Researcher: The target is a thiol-disulfide isomerase-like thioredoxin from Sphingobacteriaceae, possibly just one domain of it.

Target sequence: MKKLSFILLFVAVSTGCFAQQVKPIKFSQLQNRYSSVNDTTYIINFWATWCAPCIKELPNFVQLQEQYRTDKLKVILVSMDFKSKLESSVQPFVKRNKIPLEVLLLDEKDQGAVIDEVDKSWSGALPGTLIINAKNDYRKFYERDFNFDELKDAYLLTKK

Starting binder sequence: QDEDLEQALAFYRYFLEKYRRRGADNARLREQFSAFFKWFAEMAEDALDSDEYNELIEELRKLQ

Modelled complex:
């Protein structure tokens, strides 16, 4: 009895060390999450595995979340890859790069409608980043890539 | 796959309509559309087989 419980605990710990599972999400579910009236600042980064500038900047989002881990800050990476590429491209990329952030895949047939709903000025070019705190009525969209200092400065604007 | 082709065409039509009404009203809008078009072509080439990709390119020529 106790020996089986010890073995089960060891297995559970081992499985907790694996890379993030990429989950498909409907835009309405994503929107409800970051629009919730709570004290969390959401940084929603739209990227894709074929987007070189997106991939180049990803470490900066990881570094931001780590540097401000005691803040009410949640960085979420949202893949714009086709849903058919989730298992062949997106999940292997996240595993290979050991990305510690939450990664979602946008499960929408009409991505153009989503792009407009996020920000009407957005051309749809990647990367795009939404910074939002619904409790503080803060919302800003960035159609650009970031170095770390630029991303940090953009985050710190939410605190003023 | 057939779903990927349909999704790519819907995505292209969306952006084509967004910028067609603005025409050549300023260089920034033309540059944004050109950048999207390059990105879209690379995405579609990766996502579609060669026959589907060639068919997509022919359909895009008809829309121009």
């Amino acid at each position: 009895m106790k020996k089986l419980s010890f073995i089960l605990l060891f297995v559970a710990v081992s499985t907790g060390c694996f890379a993030q599972q990429v989950k498909p999400i409907k835009f309405s579910q994503l929107q409800n999450r970051y629009s919730s009236v709570n004290d969390t600042t959401y940084i929603i980064n739209f990227w894709a595995t074929w987007c070189a500038p997106c991939i180049k900047e990803l470490p900066n989002f990881v570094q931001l979340q780590e540097q401000y881990r005691t803040d009410k800050l949640k960085v979420i990476l949202v893949s714009m890859d086709f849903k058919s590429k989730l298992e062949s491209s997106v999940q292997p990329f996240v595993k290979r790069n050991k990305i510690p952030l939450e990664v979602l895949l946008l499960d929408e047939k009409d991505q153009g409608a989503v792009i407009d709903e996020v920000d009407k000025s957005w051309s749809g070019a990647l990367p795009g980043t939404l910074i939002i705190n619904a409790k503080n009525d803060y919302r800003k969209f960035y159609e650009r890539d970031f170095n770390f200092d630029e991303l940090k400065d953009a985050y710190l604007l939410t605190k003023k | 796959q057939d779903e990927d082709l349909e999704q790519a065409l819907a995505f292209y039509r969306y952006f084509l309509e967004k910028y067609r009404r603005r025409g050549a009203d300023n260089a920034r809008l033309r540059e944004q559309f050109s950048a999207f078009f390059k990105w879209f072509a690379e995405m579609a080439e990766d996502a579609l087989d060669s026959d589907e990709y060639n068919e997509l390119i022919e359909e895009l020529r008809k829309l121009q």

All structures and binding outcomes discussed here are computed predictions, not laboratory measurements.

If tyrosine 19 to aspartate, in the binder's helix 1, were adopted, would it be worth keeping for binding purposes?

Modeller: Not especially; predicted binding barely changes, so the running best remains the starting design. That design has no pose the model trusts, so I can't say what Tyr19 does at the interface. In the variant, Asp19 makes no lasting contact with the target, which fits a mutation of little consequence.

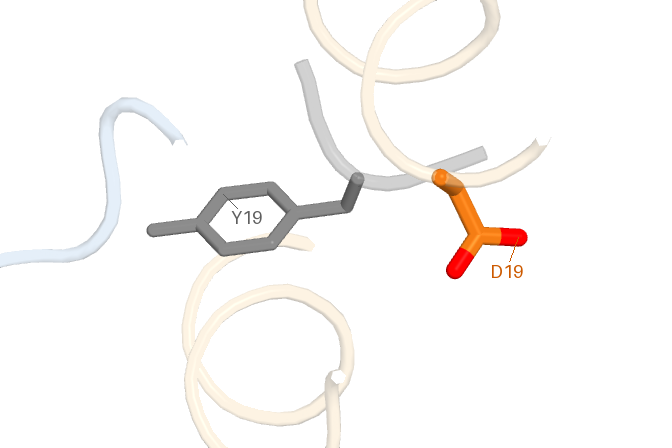
Close-up of tyrosine 19 to aspartate, old side chain gray and new one orange, with the old binder laid onto the new pose; target residues would be blue, but none is close enough to be drawn. The close-ups each come from a single predicted structure, whose polar contacts are dashed; the text follows the consensus of the predictions, so the two can differ.

Researcher: I would like to ask, if you don't mind, whether arginine 22 to lysine, also in helix 1, is bad news for the binding of the binder.

Modeller: Neither good nor bad, by the predictions, and the running best stays as it is. Neither version gives a trustworthy pose, so there are no contacts to compare. The mutation does keep the positive charge, which may be why so little changes.

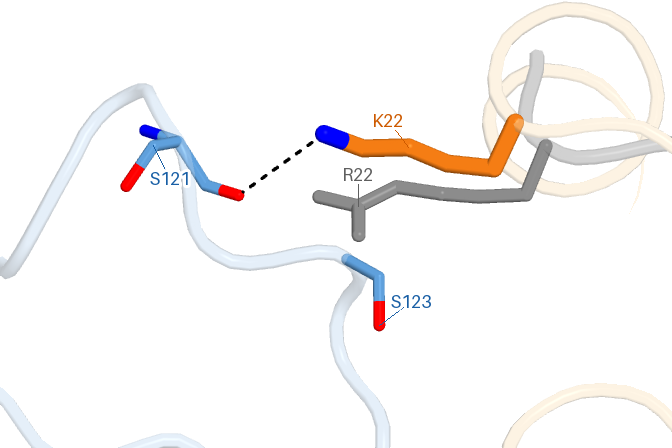
Close-up of arginine 22 to lysine, with the old binder laid onto the new pose and target residues Ser121 and Ser123 drawn.

Researcher: In which direction does the helix 1 pair, aspartate 4 to arginine with lysine 18 to isoleucine, push binding?

Modeller: Downward, the model predicts, so neither mutation is kept. Again there is no reliable pose before or after. One mutation reverses a charge and the other removes one, but the contacts can't tell us which matters, or why.

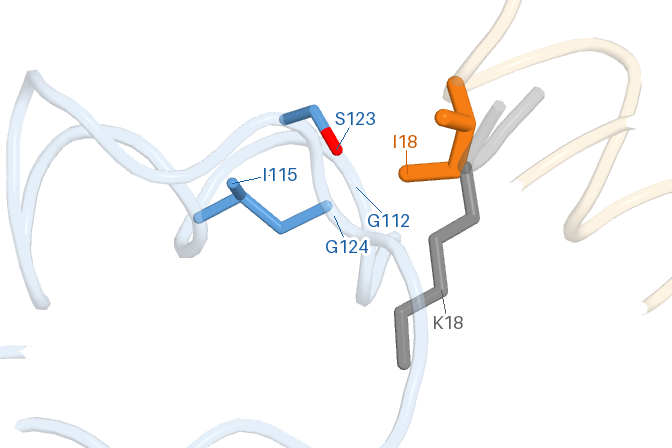
Close-up of lysine 18 to isoleucine, with the old binder laid onto the new pose and target residues Gly112, Ile115, Ser123 and Gly124 drawn.

Researcher: How does combining phenylalanine 15 to leucine in helix 1 with tryptophan 39 to tyrosine in helix 2 alter the way the binder recognises the target?

Modeller: Predicted recognition improves, and both mutations enter the running best. The old contacts are unknown, but the new ones can be read. Leu15 sits against the target's Gly124. Tyr39 lies on the target's Trp50 and Phe82 and hydrogen-bonds to its Asp81. Tyrosine plausibly suits that spot because it offers both an aromatic ring and a polar group. The two mutations arrive together, so neither can claim the gain.

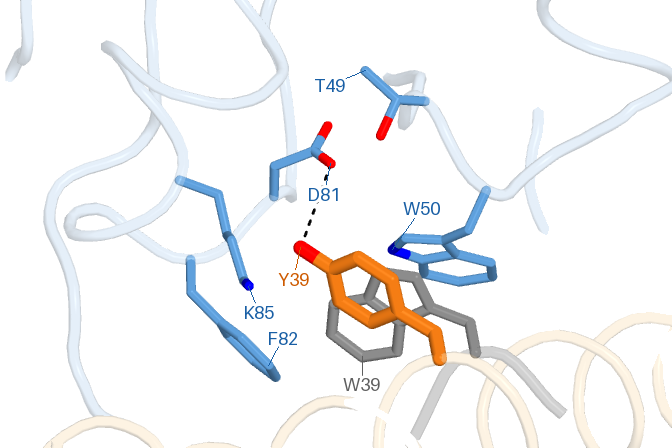
Close-up of tryptophan 39 to tyrosine, with the old binder laid onto the new pose and target residues Thr49, Trp50, Asp81, Phe82 and Lys85 drawn.

Researcher: Take phenylalanine 11 to leucine and lysine 18 to phenylalanine in helix 1, plus glutamine 32 to lysine in helix 2. Does that variant bind the target more tightly than the running best does?

Modeller: No, less tightly, according to the prediction, and all three are dropped. In the running best, Phe11 packs against the target's Gln111 and Ile115. Lys18 forms a salt bridge with Asp116, hydrogen-bonds to the backbone of Trp122 and rests on Ser123. Gln32 lies against Trp50, Ala125 and Leu126, with hydrogen bonds to the backbone of Gly124 and Leu126. The variant has no dependable pose, so the new contacts are unknown. Losing the positive charge opposite Asp116 may contribute, but the three mutations aren't separated.

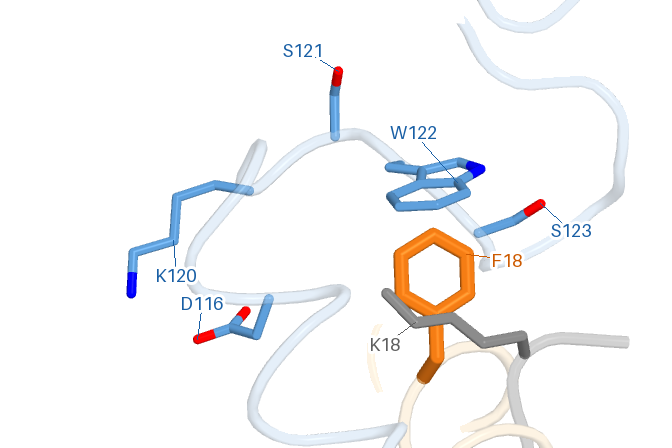
Close-up of lysine 18 to phenylalanine, with target residues Asp116, Lys120, Ser121, Trp122 and Ser123 drawn.

Researcher: If tyrosine 14 to phenylalanine in helix 1 and glutamine 32 to threonine in helix 2 were adopted, would they be worth keeping for binding purposes?

Modeller: Yes, predicted binding improves by a large margin, and both join the running best. Phe14 keeps Tyr14's packing on the target's Gly112, Ile115 and Asp116 but gives up a hydrogen bond to Asp116. Thr32 still touches Trp50, Ala125 and Leu126, and keeps its hydrogen bond to Leu126's backbone while losing the one to Gly124's. Elsewhere, the binder's Asn26 gains a hydrogen bond to Glu143, while its Arg28 loses two, to the backbone of Leu126 and Pro127. That tally doesn't explain so large a gain.

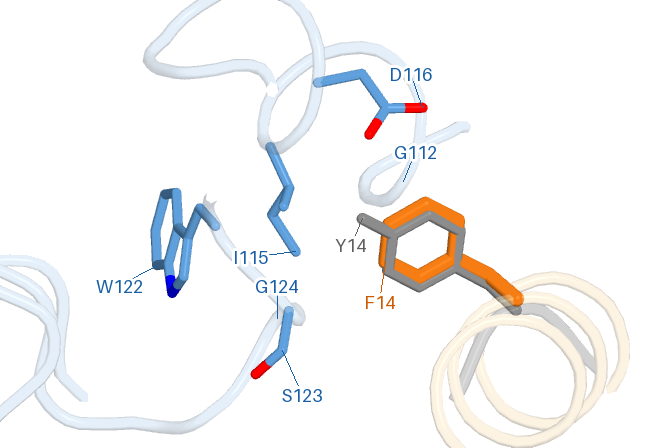
Close-up of tyrosine 14 to phenylalanine, with target residues Gly112, Ile115, Asp116, Trp122, Ser123 and Gly124 drawn.

Researcher: I would like to ask whether glutamate 3 to threonine together with phenylalanine 14 to leucine, both in helix 1, is bad news for the binding of the binder.

Modeller: Yes, it's bad news as predicted, and the running best keeps Glu3 and Phe14. Glu3 only grazes the target's Lys109, and Thr3 has no steady contact at all. At position 14, leucine still meets Gly112 but loses Ile115 and Asp116. A likely reason is that leucine offers less surface than phenylalanine's ring, though the paired mutation at position 3 leaves some doubt.

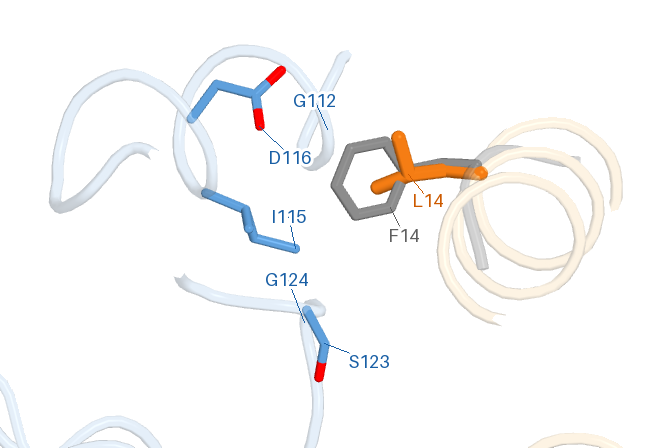
Close-up of phenylalanine 14 to leucine, with target residues Gly112, Ile115, Asp116, Ser123 and Gly124 drawn.

Researcher: In which direction does asparagine 26 to arginine, in the loop after helix 1, push binding when joined with tyrosine 39 to isoleucine in helix 2?

Modeller: Downward, in the model's estimate, so both are set aside. Asn26's hydrogen bond to the target's Glu143 disappears, and Arg26 finds no steady partner. Ile39 still packs on Trp50 but no longer on Phe82. Swapping an aromatic ring for a smaller aliphatic side chain probably weakens the hold on those two aromatic residues, but the share owed to each mutation is unknown.

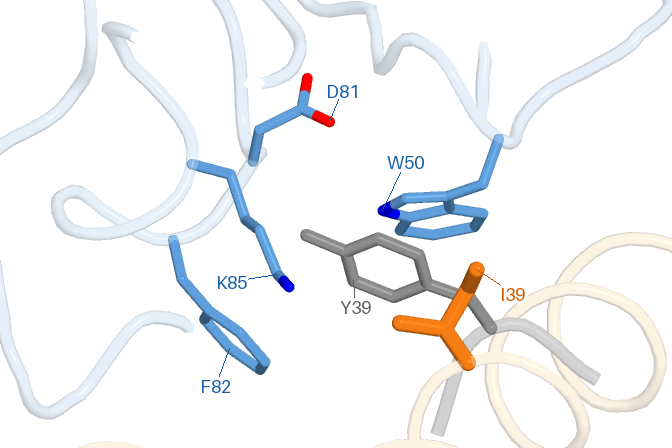
Close-up of tyrosine 39 to isoleucine, with target residues Trp50, Asp81, Phe82 and Lys85 drawn.

Researcher: How does the helix 1 pair, phenylalanine 14 to arginine and lysine 18 to tyrosine, alter the way the binder recognises the target?

Modeller: Predicted recognition worsens, and neither mutation is carried forward. Arg14 gains a salt bridge with the target's Asp116 and keeps Gly112, but loses the packing on Ile115. Tyr18 keeps only Ser123, giving up Lys18's salt bridge with Asp116 and its hydrogen bond to Trp122's backbone. In effect the charge pairing moves from position 18 to position 14, at the cost of greasy contact, which may be the reason for the decline.

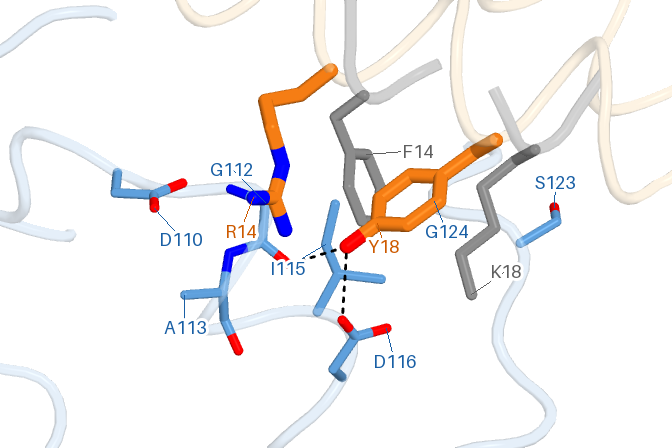
Close-up of phenylalanine 14 to arginine and lysine 18 to tyrosine, with target residues Asp110, Gly112, Ala113, Ile115, Asp116, Ser123 and Gly124 drawn.

Researcher: Does the aspartate 46 to glutamate variant, changed near the end of helix 2, bind the target more tightly than the running best does?

Modeller: Yes, more tightly, the model predicts, and Glu46 joins the running best. Asp46 has no steady contact, whereas Glu46 just reaches the target's Lys85. The charge is the same but the side chain is longer, so a better approach to a positive partner is a reasonable inference. This mutation is tested alone, so the predicted gain belongs to it.

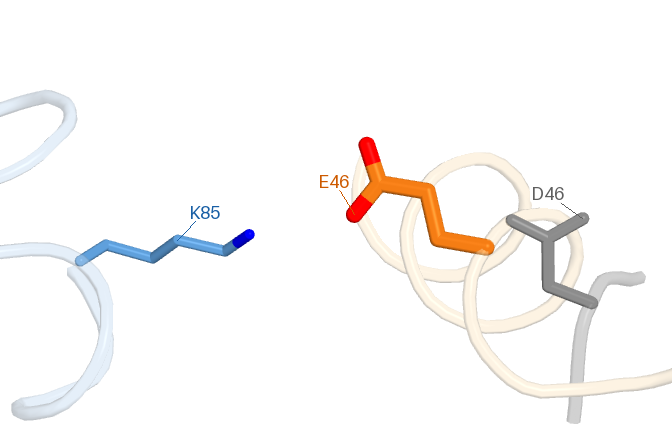
Close-up of aspartate 46 to glutamate, with target residue Lys85 drawn.

Researcher: If glutamine 7 to alanine in helix 1 and aspartate 25 to lysine in the loop were adopted, would they be worth keeping for binding purposes?

Modeller: Not especially; predicted binding barely changes, and the running best keeps Gln7 and Asp25. Ala7 still packs on the target's Phe82 and Lys109, but Gln7's hydrogen bond to Glu108's backbone is gone. Position 25 touches nothing steadily in either form. Elsewhere, the binder's Asp4 gains a hydrogen bond to Ser84's backbone, Arg28 packs on Arg144 and Tyr39 on Lys85. These gains may offset the loss.

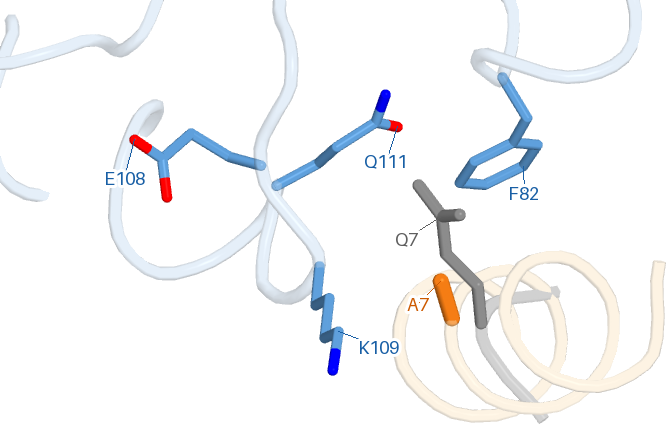
Close-up of glutamine 7 to alanine, with target residues Phe82, Glu108, Lys109 and Gln111 drawn.

Researcher: I would like to ask about three helix 1 mutations together: glutamate 3 to glutamine, glutamine 7 to glutamate and phenylalanine 11 to isoleucine. Are they bad news for the binding of the binder?

Modeller: Yes, bad news in the predictions, and none is kept. Glu3 has a salt bridge with the target's Lys109; uncharged Gln3 can't form one and only skims that residue. Glu7 holds on to Lys109 but loses Phe82 and the hydrogen bond to Glu108's backbone. Ile11 keeps Gln111 and swaps Ile115 for Phe82. The lost charge pairing may matter, but the blame can't be divided.

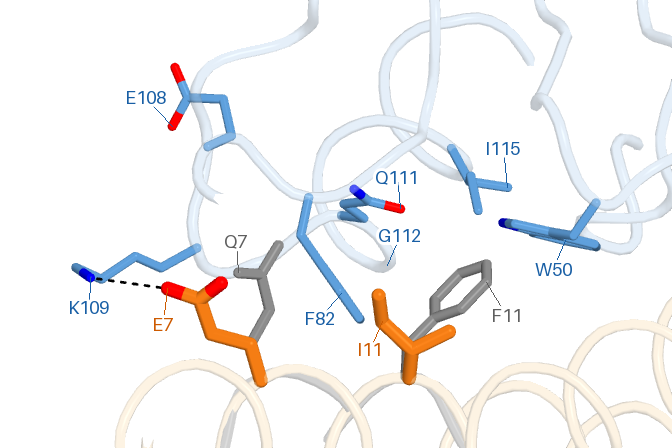
Close-up of glutamine 7 to glutamate and phenylalanine 11 to isoleucine, with target residues Trp50, Phe82, Glu108, Lys109, Gln111, Gly112 and Ile115 drawn.

Researcher: In which direction does asparagine 26 to aspartate, in the loop, push binding?

Modeller: Nowhere; it stays put as far as the model can tell, and Asn26 remains. Asn26 hydrogen-bonds to the target's Ser123 and Glu143, while Asp26 ends up near Glu143 with the same negative charge. The binder's Arg28 also shifts from Ala125 and Leu126 to Arg144. Those changes look unfavourable, so the contacts don't explain why the prediction holds steady.

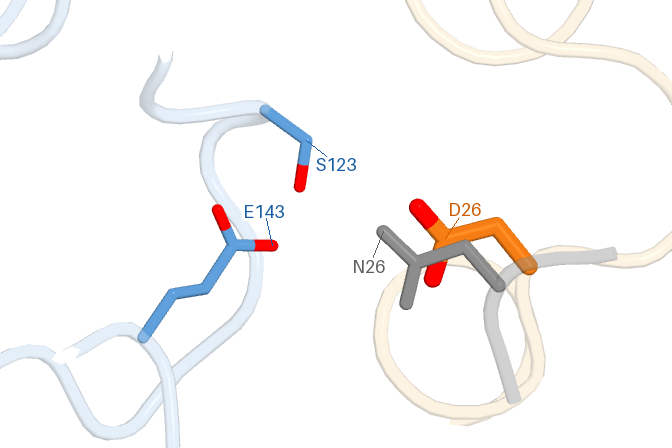
Close-up of asparagine 26 to aspartate, with target residues Ser123 and Glu143 drawn.

Researcher: How does combining glutamine 7 to alanine and phenylalanine 11 to leucine in helix 1 with glutamate 59 to arginine in helix 3 alter the way the binder recognises the target?

Modeller: Predicted recognition improves, and all three enter the running best. Ala7 keeps Phe82 and Lys109 without the hydrogen bond to Glu108's backbone. Leu11 keeps Gln111 and trades Ile115 for Phe82. Position 59 has no steady contact before or after. Meanwhile the binder's Asp4 packs on Ser84 and hydrogen-bonds to its backbone, and Tyr39 adds Lys85. Those extra contacts may help, but no single mutation can be credited.

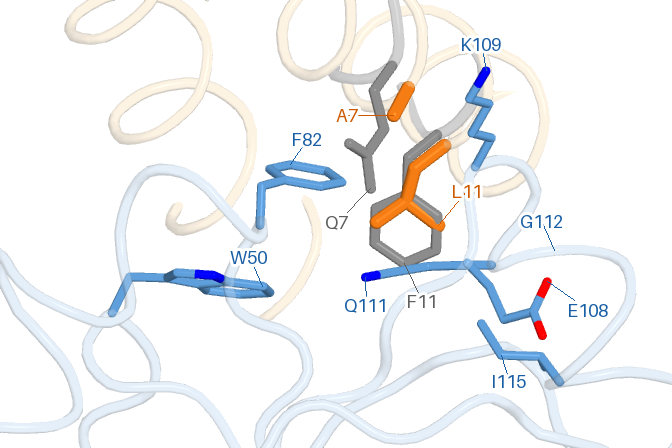
Close-up of phenylalanine 11 to leucine and glutamine 7 to alanine, with target residues Trp50, Phe82, Glu108, Lys109, Gln111, Gly112 and Ile115 drawn.

Researcher: Consider asparagine 26 to aspartate in the loop, with arginine 28 to asparagine and phenylalanine 36 to glutamate in helix 2. Does that variant bind the target more tightly than the running best does?

Modeller: No, far less tightly, by prediction, and all three are rejected. Asn26 loses its hydrogen bond to the target's Glu143. Arg28 packs on Ala125 and Leu126 and pairs with Asp145; Asn28 does none of this. Phe36 covers Trp50 and Phe82, while Glu36 only brushes Ser123. Asp26 alone makes little difference earlier, so suspicion falls on the other two, probably through lost charge pairing and lost aromatic packing.

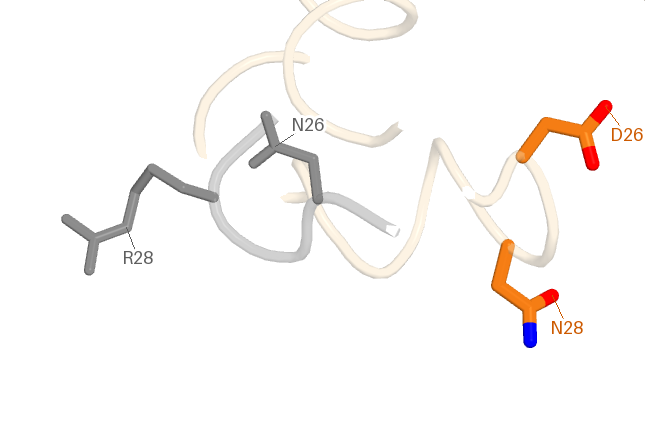
Close-up of arginine 28 to asparagine and asparagine 26 to aspartate, with the old binder laid onto the new pose; no target residue is close enough to be drawn.

Researcher: If alanine 7 to leucine and leucine 15 to histidine, both in helix 1, were adopted, would they be worth keeping for binding purposes?

Modeller: No, predicted binding declines sharply with them, and Ala7 and Leu15 stay. Oddly, the mutated positions keep their partners: Leu7 meets Phe82 and Lys109, and His15 meets Gly124. The binder's Lys18 even gains a hydrogen bond to Trp122's backbone. The losses lie nearby, where Asp4 leaves Ser84 and Leu11 leaves Phe82. They hint at a disturbed helix 1 contact, but don't fully explain so large a drop.

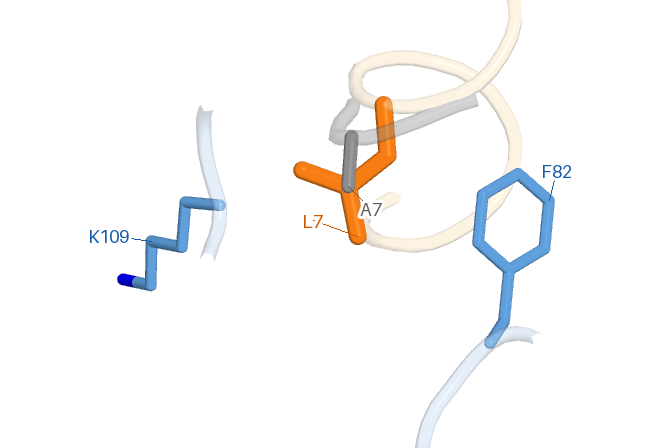
Close-up of alanine 7 to leucine, with target residues Phe82 and Lys109 drawn.

Researcher: I would like to ask whether lysine 18 to glutamate in helix 1, with glutamate 31 to leucine in helix 2, is bad news for the binding of the binder.

Modeller: Neither good nor bad, the model suggests, and the running best is unchanged. Glu18 still rests on Ser123 but loses the salt bridge with the target's Asp116, and Leu31 loses its packing on Pro53. The binder's Arg28 also moves from Ala125 and Leu126 to Arg144. The contacts alone would suggest a cost, and they don't explain why none appears.

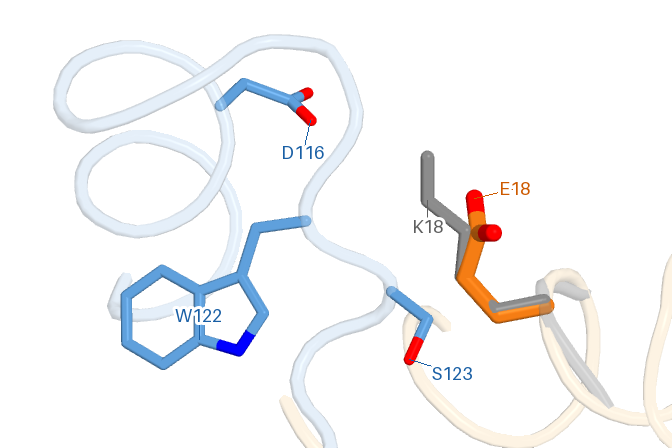
Close-up of lysine 18 to glutamate, with target residues Asp116, Trp122 and Ser123 drawn.

Researcher: Which design finishes as the overall best?

Modeller: The one that takes in alanine 7, leucine 11 and arginine 59, on top of phenylalanine 14, leucine 15, threonine 32, tyrosine 39 and glutamate 46. It is predicted to bind far better than the starting design, and its modelled interface is confident.

Final binder sequence: QDEDLEAALALYRFLLEKYRRRGADNARLRETFSAFFKYFAEMAEEALDSDEYNELIERLRKLQ

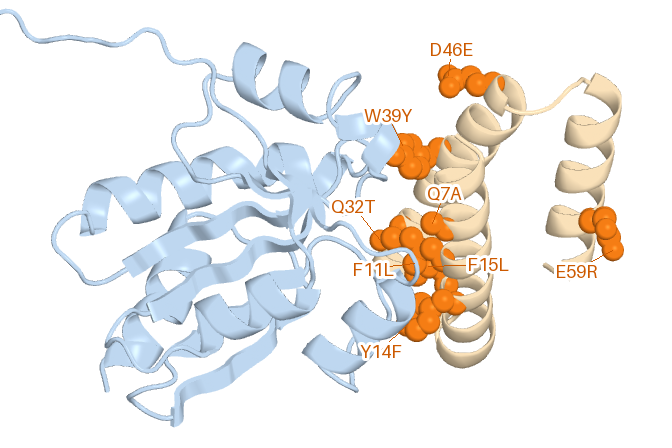
The whole final complex, target pale blue and binder pale orange, with the side chains that differ from the start as orange spheres.

Researcher: What, then, does this target want from a binder?

Modeller: The predictions favor aromatic side chains facing the target's Trp50 and Phe82: tyrosine at position 39 and phenylalanine at 36. Isoleucine at 39 and glutamate at 36 both appear in variants that decline. Phenylalanine also suits position 14, against Gly112, Ile115 and Asp116; leucine and arginine there come with losses.

Around that core, charge should match. Glutamate 46 faces Lys85 and has the clearest support, being tested alone. Arginine 28 pairs with Asp145, and its loss belongs to a steep decline. Glutamate 3 can pair with Lys109, and both variants that replace it fall. Lysine 18 pairs with Asp116, but the lesson is looser: isoleucine, phenylalanine and tyrosine accompany declines, yet glutamate is tolerated.

Smaller side chains serve at alanine 7, leucine 11, leucine 15 and threonine 32, though each arrives alongside other mutations. At position 26, asparagine and aspartate are predicted to be equivalent, while arginine appears in a weaker variant. What to avoid, then, is giving up aromatic cover over Trp50 and Phe82, or adding bulk at position 7 or histidine at 15, a pair that falls sharply together for reasons the contacts leave open.